# A minibinder along the sheet edge of a STAS domain

The surface covered by the binder ran along an exposed β-strand of a STAS domain-containing protein from Mycolicibacterium and spread onto the helices on either side. The 76-residue minibinder laid its own strand against that edge and a long helix beside it. The structures and every effect on binding described here came from computation, not from experimental measurement.

Target sequence: MHWGRTGVLVSVAGRINAANADRFISRVHCAACGDWLVVDVTALESIDNSGISALDAINIRCERIGVRWALVAGDVVQHAVRHCGLNTVVPISASLTEALVSVQGHPSRQ

Starting binder: PPPPPPRDRVYIIIVPIFFLRSRRGFEAALRAIRPILAEFYRPVEEEELDEERFEPLRRRFDARMDSILRRIAAAD

In silico complex, binder last:
């Protein structure tokens, strides 16, 4: 079984808010079907509580289905995630290189 | 330069990546791809509703990705 050798990079820009968070989550969930997922949000201008909840939802699903994932975030998003206490469960990386290392080392096997 | 996207929307591009022979090659591929992603962002509200209109854009993106990955694989 080797369909797990592929991964997905999701690059995100603009703003996540209550009007678009559910569709954003759905698009990421549909994409997360390989061994790993990297979500790069360094181009986001801002993130509100709905966006934070979206990142939490992505984490919960990745844990449930065994997808190893990492969030690449700039200072704005890292600050928001830390303020909400989500930094202890969401695997945050400051760079694409760091994220790639983190998702390649120990894929979750079923 | 193209106008900035509307501030009320979220845009994504989903890039499936096959295993490359080395981590260094894989990282180089992603670094080469990142600057061009802005040309291919789509609002999440434009799901599959208008696939025929956006298929040429997706095809162009795939061709550029394929070209980049081939060059990196050849350099090893």
């Amino acid at each position: 079984m080797h369909w797990g050798r592929t991964g997905v990079l999701v690059s995100v820009a603009g703003r996540i808010n209550a009007a678009n968070a559910d569709r954003f989550i759905s698009r990421v969930h549909c994409a997360a079907c390989g061994d790993w997922l990297v979500v790069d949000v360094t181009a986001l201008e801002s993130i509100d509580n709905s966006g934070i909840s979206a990142l939490d939802a992505i984490n919960i699903r990745c844990e449930r289905i065994g997808v190893r994932w990492a969030l690449v975030a700039g200072d704005v998003v890292q600050h928001a995630v830390r303020h909400c206490g989500l930094n202890t469960v969401v695997p945050i990386s400051a760079s694409l290189t760091e994220a790639l290392v983190s998702v390649q080392g120990h894929p979750s096997r079923q | 330069p193209p106008p900035p996207p509307p501030r009320d929307r979220v845009y994504i591009i989903i890039v499936p990546i096959f295993f490359l022979r080395s981590r260094r090659g894989f990282e180089a591929a992603l670094r080469a791809i990142r600057p061009i992603l802005a040309e291919f962002y789509r609002p999440v509200e434009e799901e599959e509703l208008d696939e025929e209109r956006f298929e040429p854009l997706r095809r162009r993106f795939d061709a550029r990705m394929d070209s980049i990955l081939r060059r990196i694989a050849a350099a090893d």

Binder residues 9 to 17 paired, backbone to backbone, with the target stretch from Arg15 back to Gly7. Each mutant was made from the incumbent, the best design up to that point, and compared with it. Mutations always refer to the binder.

## The long helix and its neighbouring strand

F26Y and L30K together altered the binder helix, where Phe26 had rested on target Trp36 and Leu100, and Leu30 on target Leu96 and Leu100. Predicted affinity decreased. The mutant could not be placed reliably on the target. A lysine charge among leucines was a plausible cost, but its effect could not be separated from that of the tyrosine.

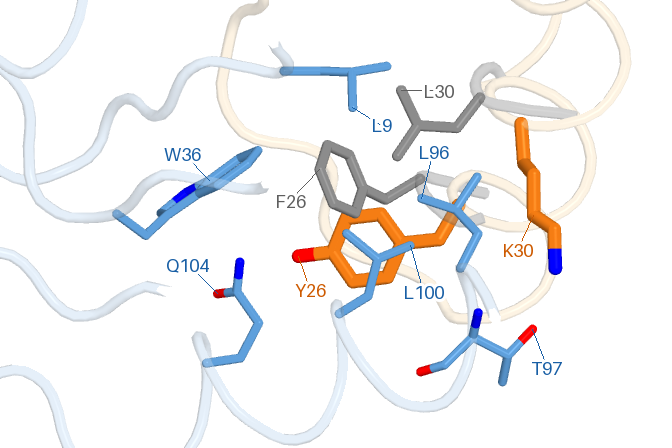
F26Y and L30K laid onto the earlier design's pose near target Trp36, Leu96 and Leu100, with old side chains gray, new ones orange and target residues blue. Only one of the repeated predictions is pictured each time, with dashes for its possible hydrogen bonds; the text counts only contacts that most of the models share.

The next mutant combined I12Y with E47Q. In the binder strand, Ile12 had touched target Val12, Phe24 and Arg27, while Glu47, in a loop, had formed a salt bridge with target Arg23 and leaned on Arg27. The pair was predicted to bind more weakly. No trustworthy pose emerged, so crowding by the larger ring and loss of the charge pair both remained possible causes.

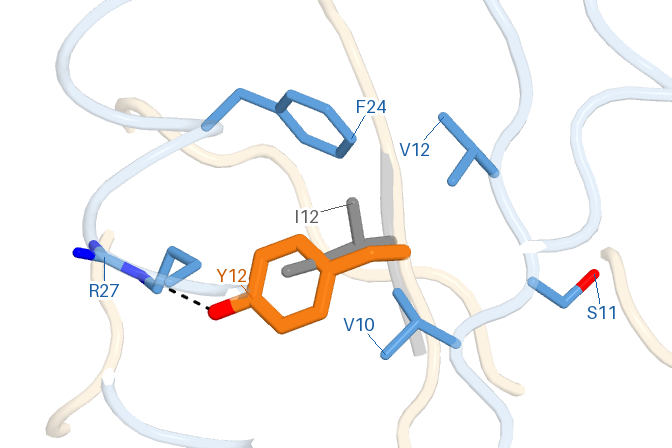
I12Y beside target Val12, Phe24 and Arg27.

Y41F removed the hydroxyl from Tyr41, a binder helix residue that had hydrogen-bonded to target Ser11 and lain across Ser11, Val12 and Ala13. The result was a poorer predicted binder. Its placement was uncertain, but because the ring was retained, the loss suggested that the hydroxyl mattered.

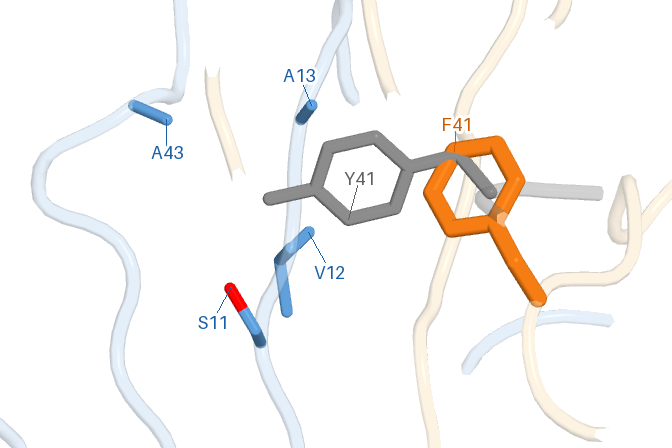
Y41F with target Ser11, Val12, Ala13 and Ala43.

L30V shortened the helix side chain that sat against target Leu96 and Leu100. The modelled interaction got stronger, and this mutant replaced the starting design as the incumbent. Val30 still reached both leucines. Elsewhere, binder Val15 gained contact with target Leu9, while binder Phe18 left target Thr6. A smaller hydrophobic group may have let the helix and strand settle more comfortably.

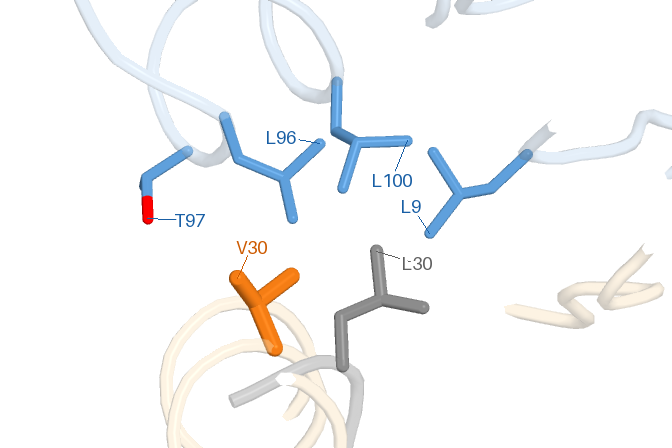
L30V among target Leu9, Leu96, Thr97 and Leu100.

Y41E put a carboxylate in place of the tyrosine that had covered target Ser11 to Ala13 and bonded to Ser11. Predicted affinity was far lower. There was no dependable pose to inspect, but glutamate probably covered the strand poorly and would have been costly to strip of water.

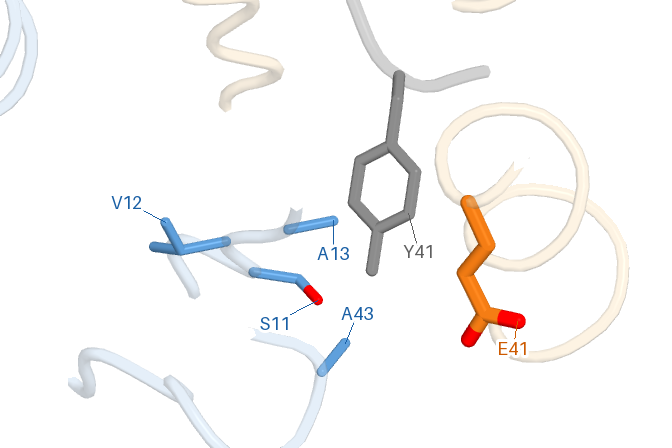
Y41E superimposed on the earlier design's pose, by target Ser11, Val12 and Ala13.

Y41Q offered the same target patch a neutral amide instead of the tyrosine. This mutant was predicted to bind much more weakly, again with no reliable placement. Charge alone therefore seemed unlikely to explain the glutamate result. Taken with Y41F, these mutants suggested that the site needed both a broad ring and a hydrogen-bonding tip.

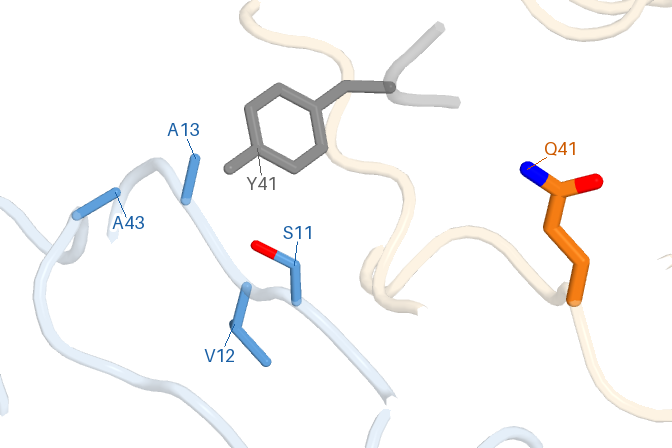
Y41Q superimposed on the earlier design's pose, by target Ser11, Ala13 and Ala43.

F26V trimmed the helix phenylalanine, which in the incumbent touched target Leu100, Val101 and Gln104. Predicted affinity increased greatly, and the mutation was carried forward with L30V. Val26 nestled against target Thr97, Leu100 and Val101, although binder Ile12 lost contact with target Val10. The ring may have held the binder and target helices apart, whereas a compact side chain could fit between them.

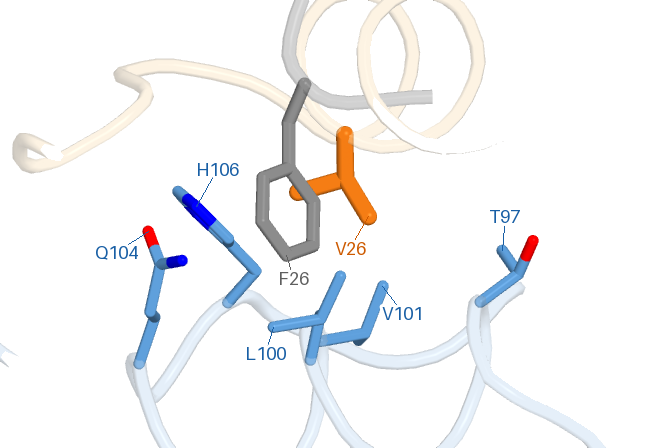
F26V facing target Thr97, Leu100, Val101 and Gln104.

## The flanking loops and the middle of the helix

I13V and F19W came together. Binder Ile13 had paired with target Ser11 through its backbone, and Phe19, in the loop after the strand, had lain against target Gln104 and His106. Predicted affinity was essentially unchanged, so neither mutation was kept. Val13 preserved the pairing. Trp19 retained the old neighbours, added packing and a backbone hydrogen bond with target Arg5, and bonded to the Gln104 backbone. These extra contacts brought no evident benefit.

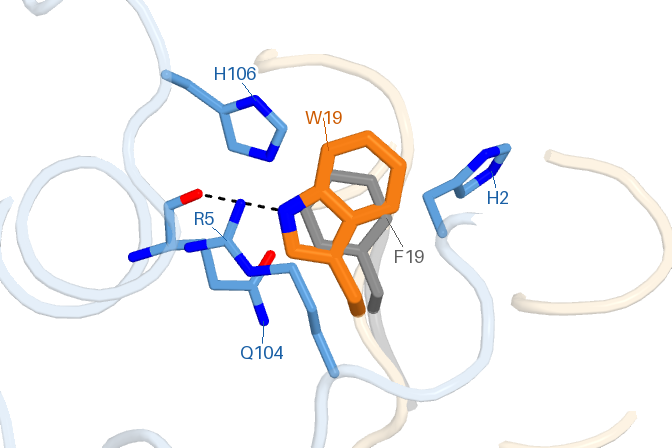
F19W near target His2, Arg5, Gln104 and His106.

I33L moved the branch point of a helix side chain that had touched target Leu9. The modelled interaction got weaker. Leu33 made no persistent contact with the target, although binder Ile12 regained target Val10. Reaching Leu9 apparently depended on the shape of isoleucine, since the two isomers are similarly hydrophobic.

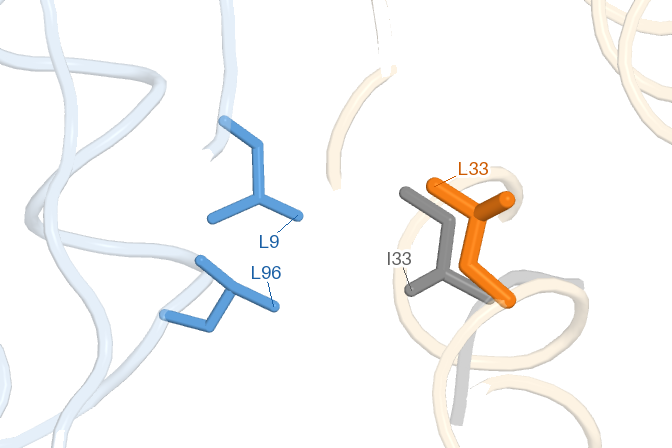
I33L with target Leu9 and Leu96.

P6L changed a proline in the binder's N-terminal loop that had only grazed target Arg15. The mutant was predicted to bind about as tightly as the incumbent, which stayed. Leu6 made a backbone hydrogen bond to Arg15, but at this peripheral site it may simply have replaced a bond to water.

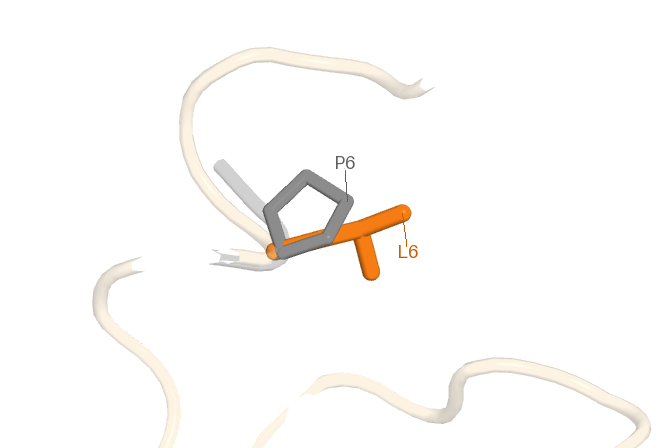
P6L, with no target residue near enough to be drawn.

F19I and L20A altered adjacent loop residues. Phe19 had packed against target Gln104 and His106, and Leu20 had made backbone hydrogen bonds to the same residues. Predicted affinity was lower. Ile19 found no lasting partner, and Ala20 only brushed Gln104. The loop seemed to have loosened from the target, through either mutation or both.

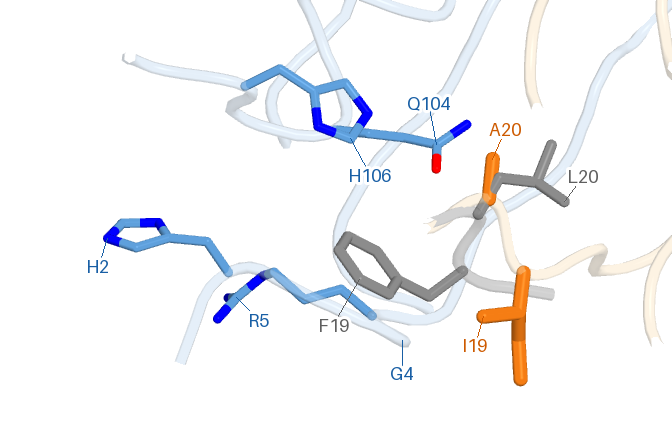
F19I and L20A near target Arg5, Gln104 and His106.

R34Y replaced a helix arginine that had formed a salt bridge with target Asp40 and rested on Leu96. The modelled interaction held about level, and arginine was retained. Tyr34 hydrogen-bonded to Asp40 and still met Leu96, suggesting that a polar tip on a nonpolar body could serve here without a charge.

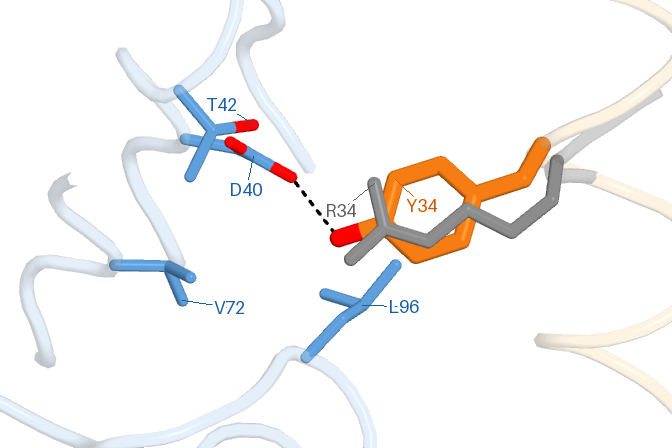
R34Y beside target Asp40, Thr42 and Leu96.

R21H exchanged a loop arginine that had made only glancing contact with target His106. It was neither a better nor a poorer predicted binder, and was not adopted. His21 skimmed target Arg5 and His106. Binder Phe19 gained a backbone hydrogen bond with Arg5, while binder Glu48 came near the like charge of target Glu45. These effects may have cancelled, or each may have been small.

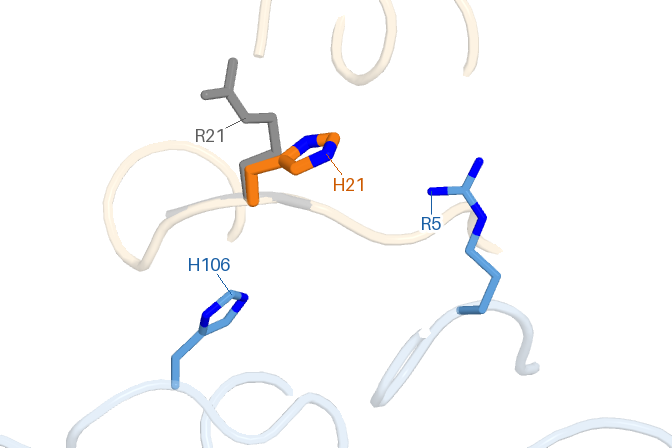
R21H with target Arg5 and His106.

R9Q and S22Q lay in the loops at opposite ends of the binder strand. Arg9 had paired with the backbone of target Arg15, and Ser22 had scarcely reached target His106. Predicted affinity decreased. Gln9 kept the backbone bond, and Gln22 had no stable contact. Such small differences did not explain the loss.

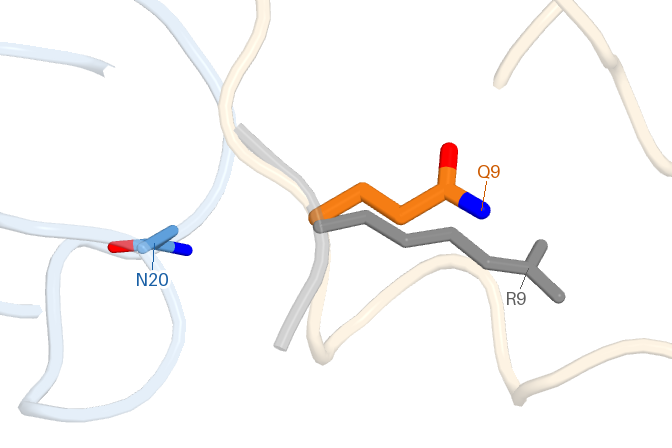
R9Q near target Asn20.

L20P put proline where the binder loop had made backbone hydrogen bonds to target Gln104 and His106. This mutant was predicted to bind more weakly. Pro20 lost those bonds and stayed only at the fringe of Gln104. Binder Phe18 regained target Thr6 and binder Glu48 formed a salt bridge with target Arg15, but this did not compensate. Proline lacks an amide hydrogen and restricts the backbone, and either property could have disturbed the loop.

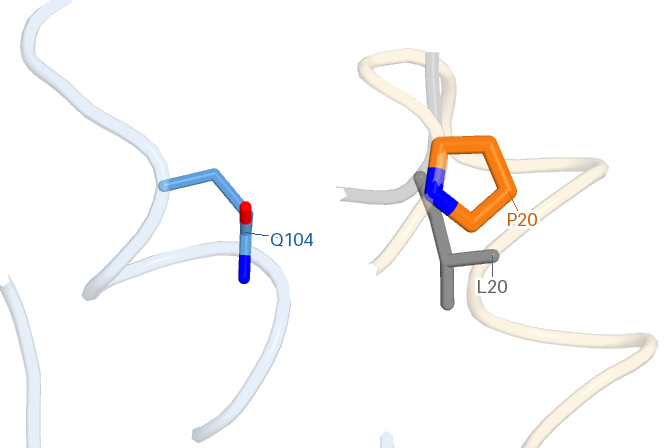
L20P beside target Gln104.

## The paired strand and its exit

I13L was combined with F19T, changing the strand residue paired with target Ser11 and the loop ring that lay on target Gln104 and His106. Predicted affinity was higher, and both mutations entered the incumbent. Leu13 kept the pairing, though binder Ile14 lost contact with target Val8. Thr19 bonded to the target Arg5 backbone through both its main chain and its side chain, hydrogen-bonded to Trp36, and sat against Arg5 and Gln104.

The threonine hydroxyl was an attractive explanation. Isoleucine and tryptophan had lacked it, and a main-chain bond to Arg5 had appeared earlier without a predicted gain. Neither mutation was tested alone, however, so Leu13 could also have been responsible.

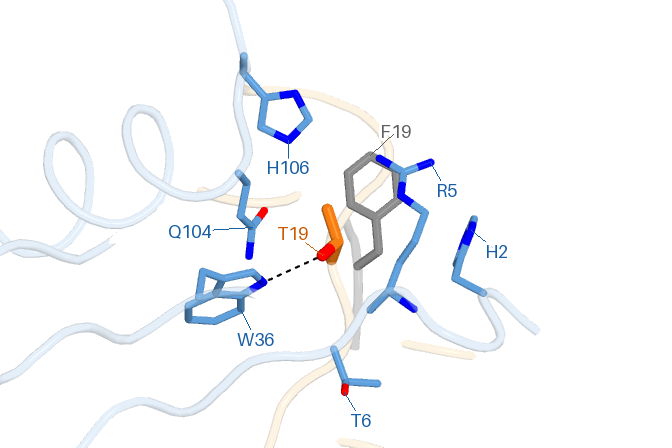
F19T among target Arg5, Trp36, Gln104 and His106.

Y11H put a smaller, more polar ring on the binder strand, where Tyr11 had paired with the backbone of target Ala13 and covered Ala13 and Gly14. The modelled interaction got weaker. His11 kept the backbone bond but lost the packing. Binder Leu37 and Tyr41 also stopped packing against target Ser11, and Tyr41 lost its bond to the target Val12 backbone, while binder Arg7 gained a backbone bond to target Asn17. Tyr11 may therefore have helped seat the binder helix as well as covering the target strand.

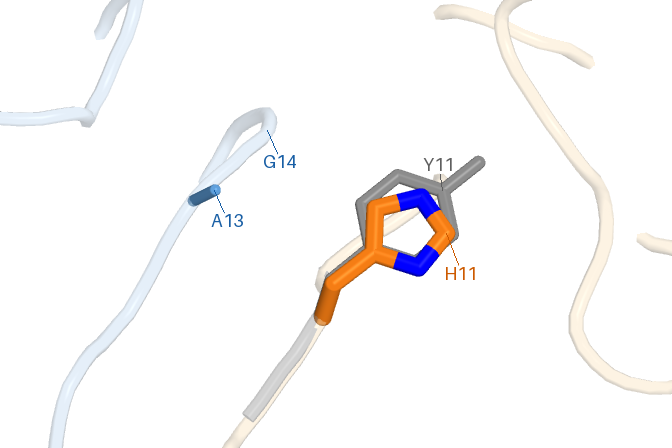
Y11H with target Ala13 and Gly14.

## The interface as a whole

The best design carried I13L, F19T, F26V and L30V. It was predicted to bind far more tightly than the starting binder, and its interface was modelled with confidence.

Final binder: PPPPPPRDRVYILIVPIFTLRSRRGVEAAVRAIRPILAEFYRPVEEEELDEERFEPLRRRFDARMDSILRRIAAAD

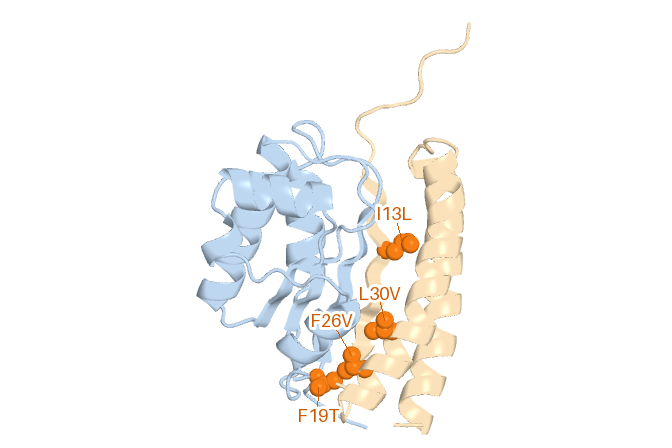
The final complex, with the target pale blue, the binder pale orange and the side chains that differ from the start as orange spheres.

The predictions favored a binder strand paired along the target's sheet edge, with tyrosines at binder positions 11 and 41 covering the small residues from target Ser11 to Gly14. Against target Leu96 to Val101 they favored compact hydrophobic side chains, namely valine at binder positions 26 and 30, with isoleucine nearby at 33. Either arginine or tyrosine at 34 could meet target Asp40. At the strand's exit they favored threonine at 19, at least alongside Leu13, and a backbone at 20 free to bond with target Gln104 and His106.

They disfavored every replacement tried for binder Tyr41, especially those without a ring, as well as histidine at 11, proline at 20 and leucine at 33. A charge at 30 and a bulky ring at 12 were also suspect, though each was seen only alongside another mutation.